# Side-chain swaps in an antibody Fv designed against YtpR

The target is the putative tRNA-binding protein YtpR from Bacillota, possibly a single domain of it: MLTEAFLQKIKELFQQNGLQDALDIDLTSKFAVGYVQSKDPHENADKLSVCQVDVGSETLQIVCGAPNVEAGQKVVVAKPGAVMPSGMKIKAAELRGVPSSGMICSAKELDLPNSPQEKGILVLDESYQTGSPFNI

The starting Fv, numbered sequentially along each chain, is: VH: QVQLQQPGSELVRPGASVKLSCKASGYNSGKPTWHWVKQRPGQGLEWIGNINGSPNYPNYNEKFKRKATLTVDTSSNTAYMELSSLTSEDSAVYFCTVNPGPYWGQGTSVTVSS VL: DVVMTQTPLSLPVSLGDQASISCRSSQSFVSYGGPESRHWYLQKPGQSPKLLIYKLSKLASGVPDRFSGSGSGTDFTLKISRVEAEDLGVYFCSQGFDIPSTFGGGTKLEIK

Predicted complex (target, then binder):
Amino acid sequence: MLTEAFLQKIKELFQQNGLQDALDIDLTSKFAVGYVQSKDPHENADKLSVCQVDVGSETLQIVCGAPNVEAGQKVVVAKPGAVMPSGMKIKAAELRGVPSSGMICSAKELDLPNSPQEKGILVLDESYQTGSPFNI
Amino acid sequence: QVQLQQPGSELVRPGASVKLSCKASGYNSGKPTWHWVKQRPGQGLEWIGNINGSPNYPNYNEKFKRKATLTVDTSSNTAYMELSSLTSEDSAVYFCTVNPGPYWGQGTSVTVSS
Amino acid sequence: DVVMTQTPLSLPVSLGDQASISCRSSQSFVSYGGPESRHWYLQKPGQSPKLLIYKLSKLASGVPDRFSGSGSGTDFTLKISRVEAEDLGVYFCSQGFDIPSTFGGGTKLEIK
């Protein structure tokens, strides 16, 4: 697992040698605390919702199938580019014709210890700051 | 139709504080996030911070963390920004904006003058 | 902080000209097919900024199709195919990937 400090050193060495354009490393966290701003029914699928999710500096549209998603919740968002514990890489996609820019995660998908077996997204306590990195 | 109402101007003394308001009317969709932006005369735009319906943990640009305090009253759909220890560097227009949807207030012109 | 570098600072045009404004970010934002959190605003004197283009290339509601946006990597561009008088003002680019959100320094579109 590469650390942020190590990646920053690699980026600095490339810059010092005039190779900035050869290095395309995104040092931002791909998992963030999100705030669900709205939940609307998906026009093409009965079990899906279209959510607007604040991830700090902006809002992402995310299609979610979890039964427990509601506006006002703090959640974990895997942004495009995140690699799930399963090895799956999150990409922006269309789900039944509606764009989705990330995933609202369950405890199971995050492979958290002692997680419940219940279906649904992980709902975080209000003390989590919207836009902060979420460490898995 | 969504409108963000801000007072037009505020005249304040150096060293004082001022509390700016931004009231959303006609906003019916969900639980927005409020952003604040500073613009000094003839200059560009600086993002100050944001606050949402879970208001105890706003985000701040580090440059403004000791200058600005963000609050929101969700029952009246009004966001507030308090600016403390005012100096001439704080004289600017301060805009509020909300997401989702790119709604901007008209801005409050703050003048810090003795 | 992500620095947004906008060029040119001033762009004199005649009405009916094409115009092109560039913005460069100090970081690459690898999108993985996702929307780019890079936007364009127009500010007219005495007014608030108004969104023209969001997420790199999408036109905001009511914006004429003579405006377009494109880009890749660290670079993105706003183009106007035929400048009209209502298009004059200061254009700002912005990014929304990182806190703090940041803006370019502005490009004044003005008559020659």

All structures and outcomes below are computed predictions, and none has been tested experimentally.

## Step 1: CDR-H1 and CDR-L3

With heavy Gly30→Thr + light Asp98→Glu, predicted binding rises. Heavy Gly30 only grazes target Gln37 and Ser38, whereas threonine supplies a side chain that rests against Ser38. Light Glu98 gives up the backbone hydrogen bond that aspartate makes to target Ser57, and heavy Ser54 loses its packing against target Tyr35. The added contact at heavy position 30 plausibly outweighs these losses, although neither swap is tested alone. Both carry forward, and this design becomes the reference for comparison.

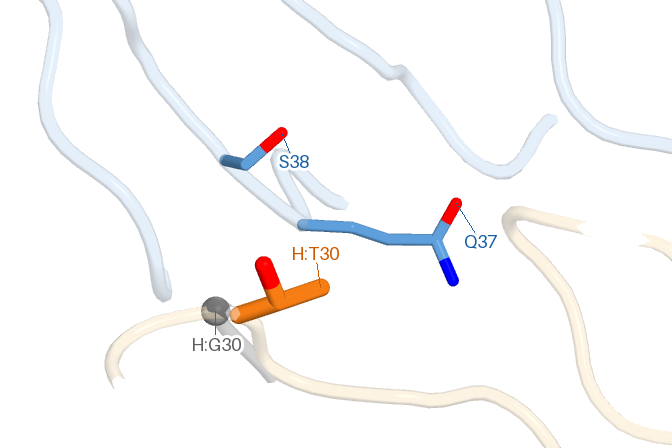
Heavy Gly30→Thr is shown beside target Gln37 and Ser38, with the old residue in gray, the new one in orange and target residues in blue. Only one of the repeated predictions is pictured each time, with dashes for its possible hydrogen bonds; the text goes by what most predictions agree on, which may be fewer bonds.

## Step 2: CDR-H2 and CDR-L1

The model estimates that heavy Asn50→Asp + light Tyr32→Asn greatly diminishes binding. In the reference, heavy Asn50 hydrogen-bonds to the backbone of target Gly56. Light Tyr32 lies against target Lys89, Ile90 and Lys91 and shares a backbone hydrogen bond with Ala92. The variant cannot be placed reliably, so the cause is inferred: aspartate lacks the amide's hydrogen-bond donor, and asparagine offers much less packing surface than tyrosine. The reference stays.

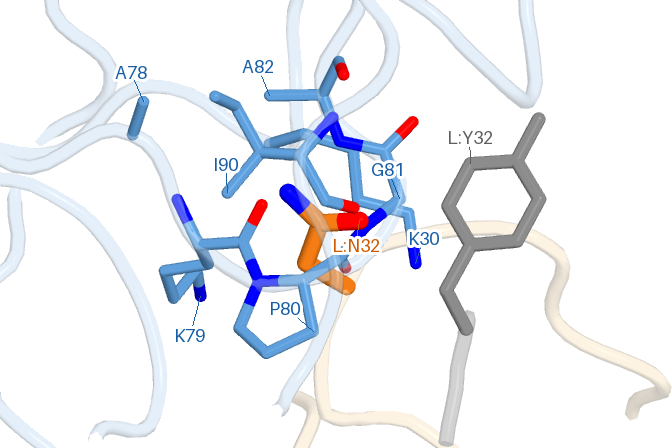
Light Tyr32→Asn is overlaid on the reference pose near target Pro80, Gly81 and Ile90.

## Step 3: CDR-H1 and CDR-H2

This step concerns heavy Pro32→Met + heavy Tyr57→Phe + heavy Pro58→Ala: predicted binding worsens sharply. Heavy Pro32 originally brushes target Gln37, heavy Tyr57 rests on target Ser127 and Gln129, and the heavy Pro58 backbone hydrogen-bonds to that same glutamine. No dependable pose emerges. Removing the prolines may loosen both loops, and the lost hydroxyl may also matter. None of the swaps is kept.

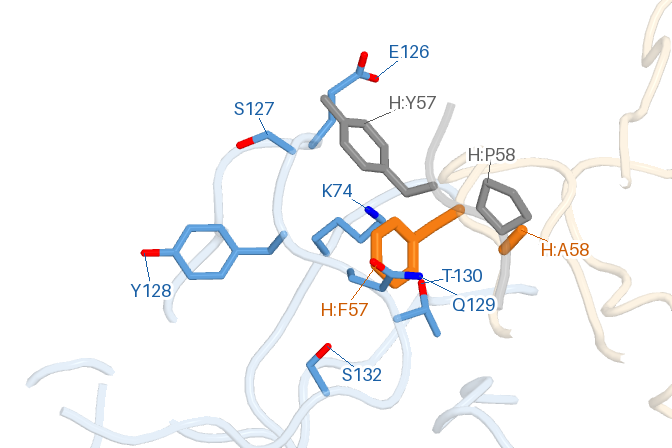
Heavy Tyr57→Phe + heavy Pro58→Ala is overlaid on the reference pose near target Ser127, Gln129 and Thr130.

## Step 4: CDR-H2 and CDR-L3

Heavy Tyr57→Trp + light Glu98→Thr is predicted to be strongly unfavorable. The swaps replace the ring lying on target Ser127 and Gln129 and a glutamate that scarcely reaches target Ser57. The new arrangement is too uncertain to interpret. The larger indole may fit poorly, or threonine may disturb CDR-L3. The reference is retained.

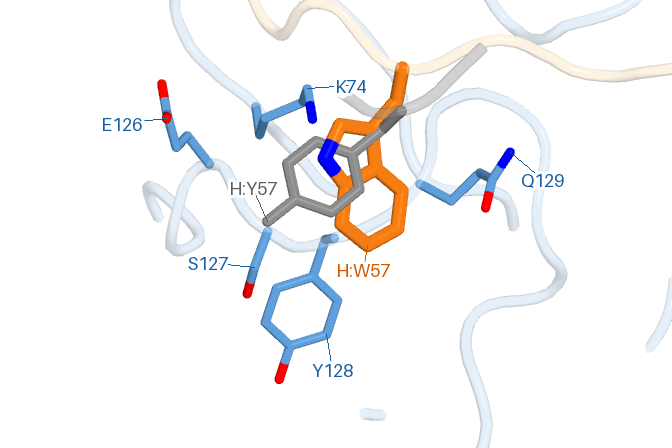
Heavy Tyr57→Trp is overlaid on the reference pose near target Lys74, Ser127 and Gln129.

## Step 5: CDR-H1, CDR-H2 and CDR-L3

Given heavy Thr30→Val + heavy Tyr57→Asp + light Gly96→Thr, computed binding rises. Heavy Val30 keeps the packing on target Ser38, suggesting that this contact needs no hydroxyl. Where heavy Tyr57 offers only packing, aspartate forms a salt bridge with target Lys74, lies against Gln129 and Thr130, and hydrogen-bonds to the backbone and side chain of Thr130. A short carboxylate appears well matched to this polar patch. Light Thr96 preserves glycine's backbone bond to target Ser57 and adds packing and a hydrogen bond with target Glu58.

Elsewhere, heavy Ser54 regains target Tyr35, heavy Pro55 settles on target Glu126, and the light Phe97 backbone bonds to target Ser57. Hydrogen bonds from light His39 to target Glu58 and from light Lys55 to target Ser101 disappear. The gain cannot be assigned to one swap, and all three enter the new reference.

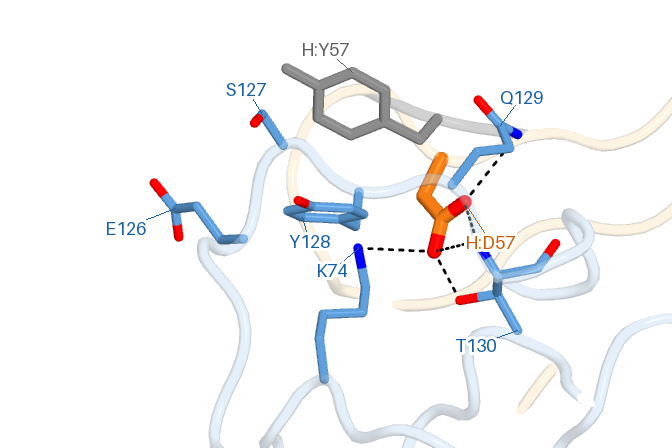
Heavy Tyr57→Asp is shown with target Lys74, Ser127, Gln129 and Thr130.

## Step 6: CDR-H1 and CDR-L3

By the model's estimate, heavy Thr33→Arg + light Ser101→Asp severely weakens binding. Heavy Thr33 hydrogen-bonds to target Gln37 and Asp54 and sits against the latter, while light Ser101 only skims target Ser57. Arginine might seem a natural partner for target Asp54, but the variant has no trustworthy pose. Its long side chain may not fit where threonine does. Both swaps are dropped.

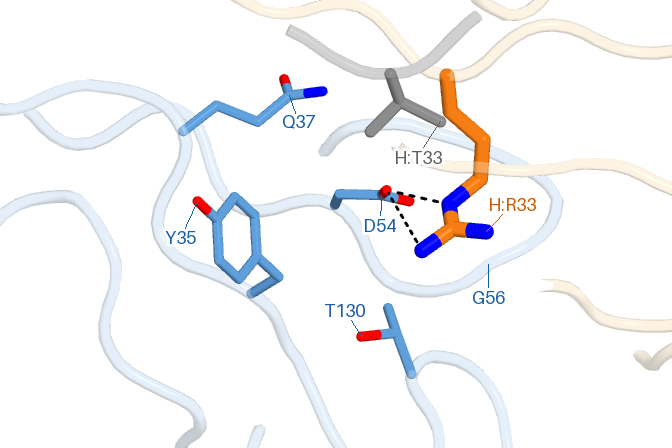
Heavy Thr33→Arg is shown with target Tyr35, Gln37 and Asp54.

## Step 7: CDR-H2, CDR-L1 and CDR-L3

Here the swaps are heavy Ser54→Gly + light Tyr32→Trp + light Ile99→Val: modelled binding worsens. Glycine loses serine's hydrogen bond to target Lys74 and most of its contact with target Tyr35. The shorter light Val99 keeps target Ser57 but no longer covers Gly56. Light Tyr32 barely reaches target Pro80 in this reference, whereas tryptophan leans on target Lys89. Heavy Asn99 also gains packing on target Thr59, and light Lys55 bonds again to target Ser101. These additions apparently fail to offset the losses, and the reference stands.

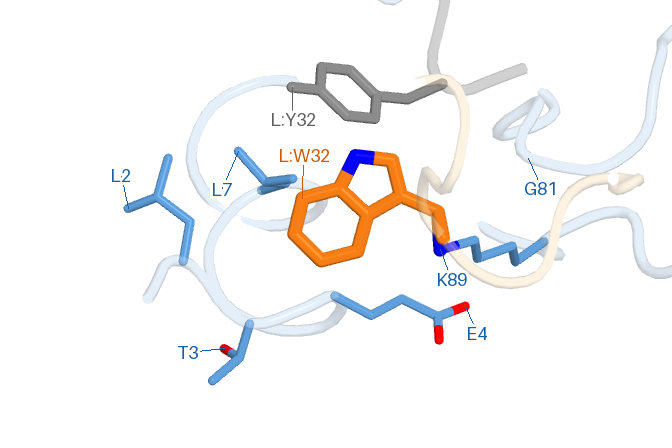
Light Tyr32→Trp is shown near target Gly81 and Lys89, with the reference binder overlaid on the new pose.

## Step 8: CDR-H1 and CDR-H2

Heavy Pro32→Arg + heavy Asn52→Phe is computed to be highly unfavorable. Heavy Asn52 rests on target Tyr35 and hydrogen-bonds to target Thr130, a bond that a phenyl ring cannot make. Heavy Pro32 has little contact with target Gln37 but may shape its loop. Without a reliable pose, both explanations remain conjecture. Neither swap carries forward.

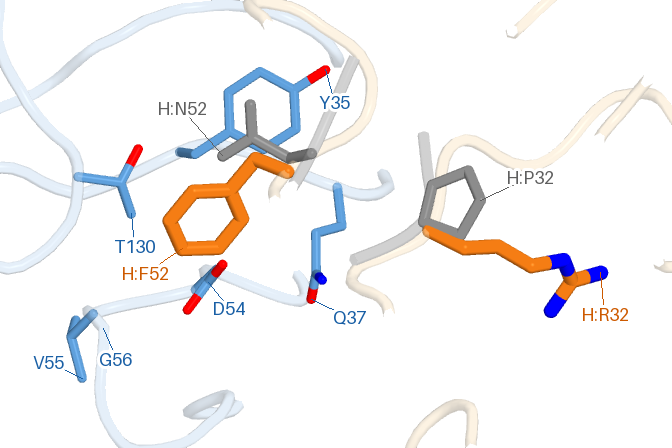
Heavy Pro32→Arg + heavy Asn52→Phe is overlaid on the reference pose near target Tyr35, Gln37 and Thr130.

## Step 9: CDR-H2 and CDR-L1

With heavy Asn52→His + heavy Asp57→Gly + light Ser31→Arg, predicted binding drops steeply. Glycine removes the carboxylate that engages target Lys74 and Thr130, and histidine may not reproduce asparagine's fit between target Tyr35 and Thr130. Light Ser31 lies at the fringe of target Lys30, where arginine could meet repulsion. The variant's own contacts cannot be established, and the reference is unchanged.

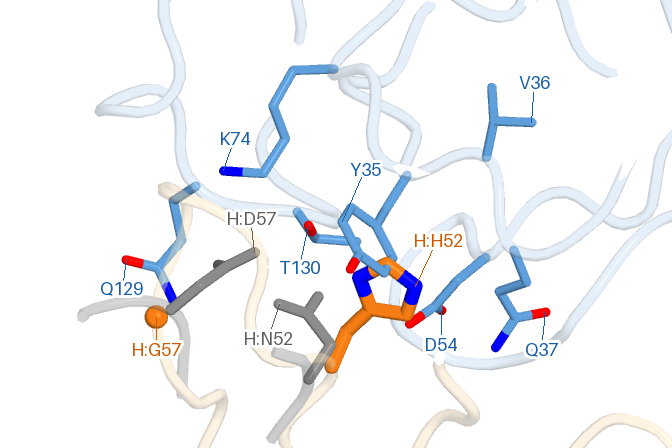
Heavy Asn52→His + heavy Asp57→Gly is overlaid on the reference pose near target Tyr35, Lys74 and Thr130.

## Step 10: CDR-L1

The model estimates that light Ser31→Thr + light Tyr32→Trp leaves binding about the same. Threonine, like serine, only brushes target Lys30, and it also grazes Gly81. Tryptophan replaces a marginal contact with target Pro80 by packing against Gly81, Val83, Lys89 and Lys91. The contacts do not explain why this brings no gain. The result hints that the loss in step 7 arises from the swaps accompanying tryptophan there. The reference is kept.

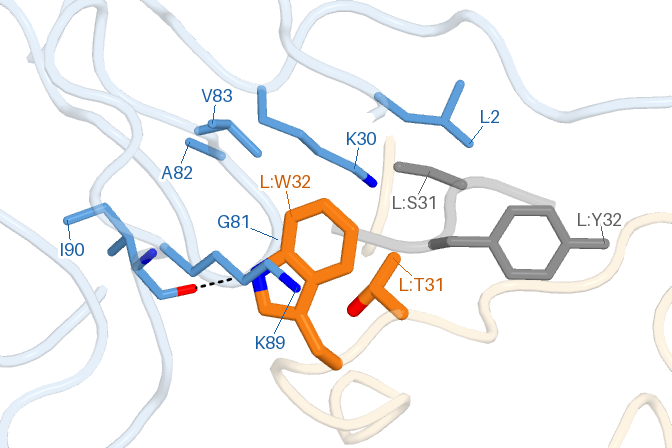
Light Ser31→Thr + light Tyr32→Trp is shown near target Lys30, Gly81, Val83 and Lys89, with the reference binder overlaid on the new pose.

## Step 11: CDR-H1 and CDR-H2

This step examines heavy Pro32→Tyr + heavy Asn52→Leu: expected binding worsens greatly. Leucine is close to asparagine in size, but its side chain cannot hydrogen-bond to target Thr130. Tyrosine replaces the compact proline near target Gln37. No credible placement is found. As in step 8, both positions change together, so a lost polar contact cannot be distinguished from an altered loop. The swaps are discarded.

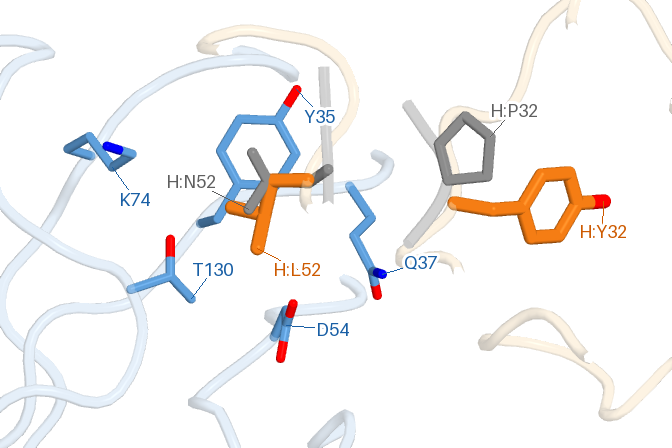
Heavy Pro32→Tyr + heavy Asn52→Leu is overlaid on the reference pose near target Tyr35, Gln37 and Thr130.

## Step 12: CDR-H2

For heavy Pro55→Gly + heavy Asn56→Arg, the prediction is strongly unfavorable. Glycine loses proline's packing on target Glu126 and finds no stable contact. Arginine exchanges a faint contact with target Gln129 for a salt bridge with target Glu126, while heavy Ser54 loses its hydrogen bond to target Lys74. A more flexible CDR-H2 may cost more than the new charge pair returns. The reference remains.

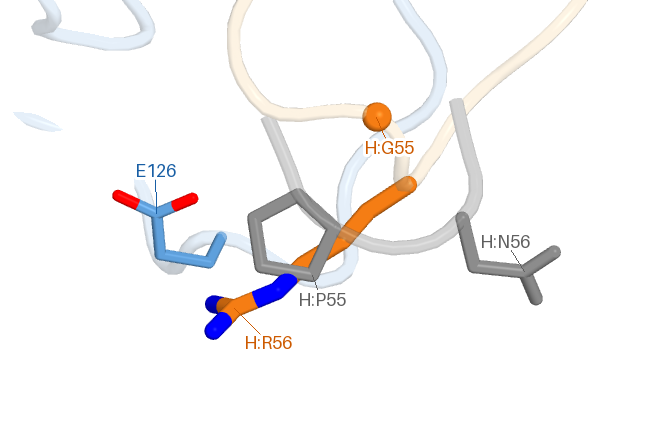
Heavy Pro55→Gly + heavy Asn56→Arg is shown beside target Glu126, with the reference binder overlaid on the new pose.

## Step 13: CDR-H1 and CDR-H3

Given heavy Ser29→Ala + heavy Asn99→Asp, predicted binding stays roughly level. Heavy position 29 only skims target Gln37 and Ala71 with either side chain. Heavy Asp99 loses asparagine's backbone hydrogen bond to target Gln37 and makes only glancing contact with Gln37 and Thr59. That bond may therefore contribute little. Neither swap is adopted.

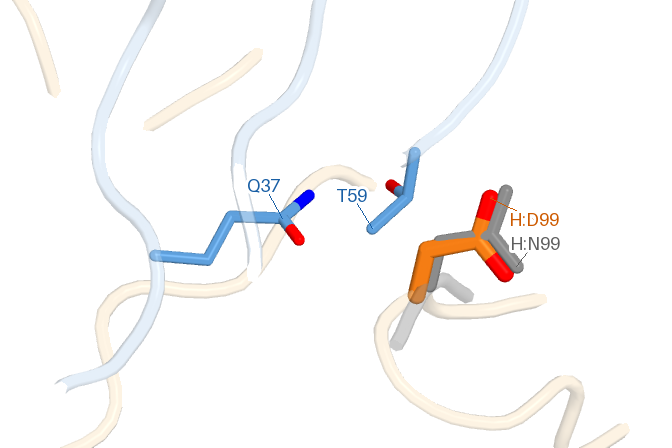
Heavy Asn99→Asp is shown with target Gln37 and Thr59.

## Step 14: CDR-H1 and CDR-H2

The model indicates that heavy Lys31→Gly + heavy Asp57→Phe greatly reduces binding. Heavy Lys31 lies across target Tyr35, Gln37, Ala71 and Gly72 and pairs backbones with Gln37, whereas glycine holds no lasting contact. Heavy Phe57 forfeits the bonds to target Lys74 and Thr130 and merely grazes Ser132. The pose shifts, heavy Pro55 leaves target Glu126, and light Phe97 loses its bond to target Ser57. The replaced residues plausibly act as anchors, and the reference stays.

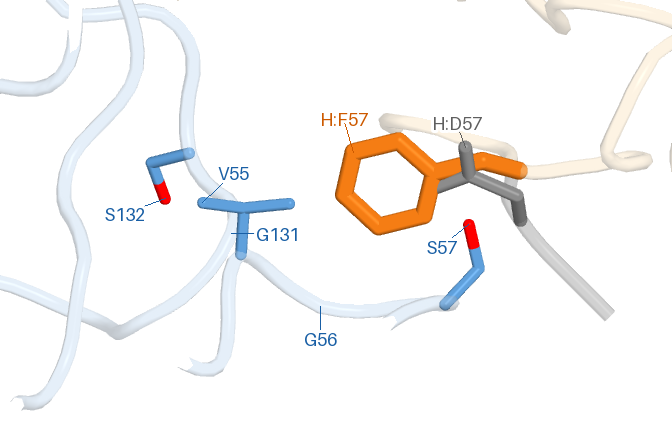
Heavy Asp57→Phe is shown near target Gly131 and Ser132, with the reference binder overlaid on the new pose.

## Step 15: CDR-H1, CDR-H2 and CDR-L1

The swaps here are heavy Lys31→Phe + heavy Asp57→Tyr + light Ser31→Lys: computed binding worsens sharply. A rigid ring may not follow lysine's path across target Tyr35 and Gln37, and tyrosine cannot keep the salt bridge to target Lys74. The light-chain swap puts a positive charge near target Lys30. These readings are tentative because the pose is unresolved. The swaps are not retained.

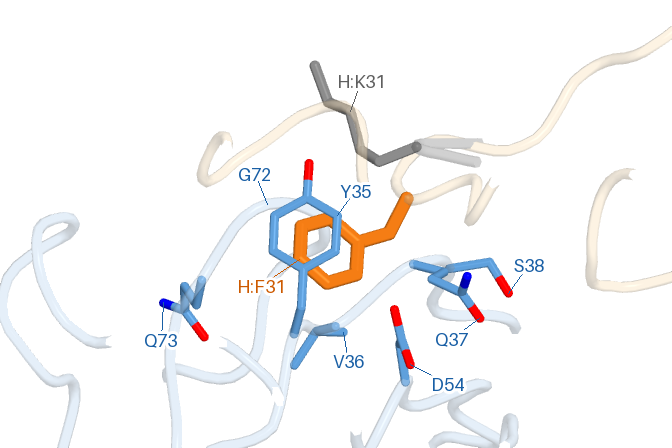
Heavy Lys31→Phe is overlaid on the reference pose near target Tyr35, Gln37 and Gly72.

## Final design

The best design is the reference from step 5, which is predicted to bind far better than the start. It differs from the start by heavy Gly30→Val + heavy Tyr57→Asp + light Gly96→Thr + light Asp98→Glu.

Its sequence is: VH: QVQLQQPGSELVRPGASVKLSCKASGYNSVKPTWHWVKQRPGQGLEWIGNINGSPNDPNYNEKFKRKATLTVDTSSNTAYMELSSLTSEDSAVYFCTVNPGPYWGQGTSVTVSS VL: DVVMTQTPLSLPVSLGDQASISCRSSQSFVSYGGPESRHWYLQKPGQSPKLLIYKLSKLASGVPDRFSGSGSGTDFTLKISRVEAEDLGVYFCSQTFEIPSTFGGGTKLEIK

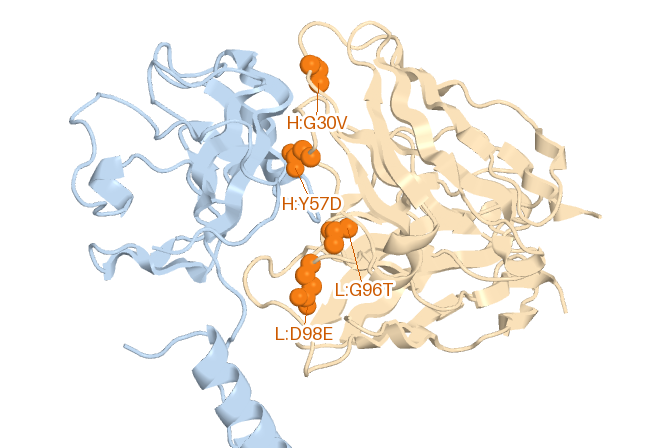
The whole final complex shows the target in pale blue and the binder in pale orange, with side chains that differ from the start as orange spheres.

## What the predictions favor

Because every step combines swaps, preferences at single positions are inferences. In CDR-H1, the predictions favor a small branched residue at heavy position 30 against target Ser38, the long side chain of heavy Lys31 across target Tyr35 and Gln37, and the compact hydroxyl-bearing heavy Thr33 at target Gln37 and Asp54.

In CDR-H2 they favor short polar side chains: heavy Asn50 for target Gly56, heavy Asn52 for target Thr130, heavy Ser54 for target Lys74, and acidic heavy Asp57 for target Lys74 and Thr130. In CDR-L3, light Thr96 offers a hydroxyl near target Glu58, and light Ile99 covers target Gly56 and Ser57.

The predictions argue against bulky replacements at heavy positions 33 and 52, glycine or aromatic rings at heavy positions 31 and 57, and removal of heavy Pro32, Pro55 or Pro58. Extra aromatic surface at light position 32 shows no predicted benefit.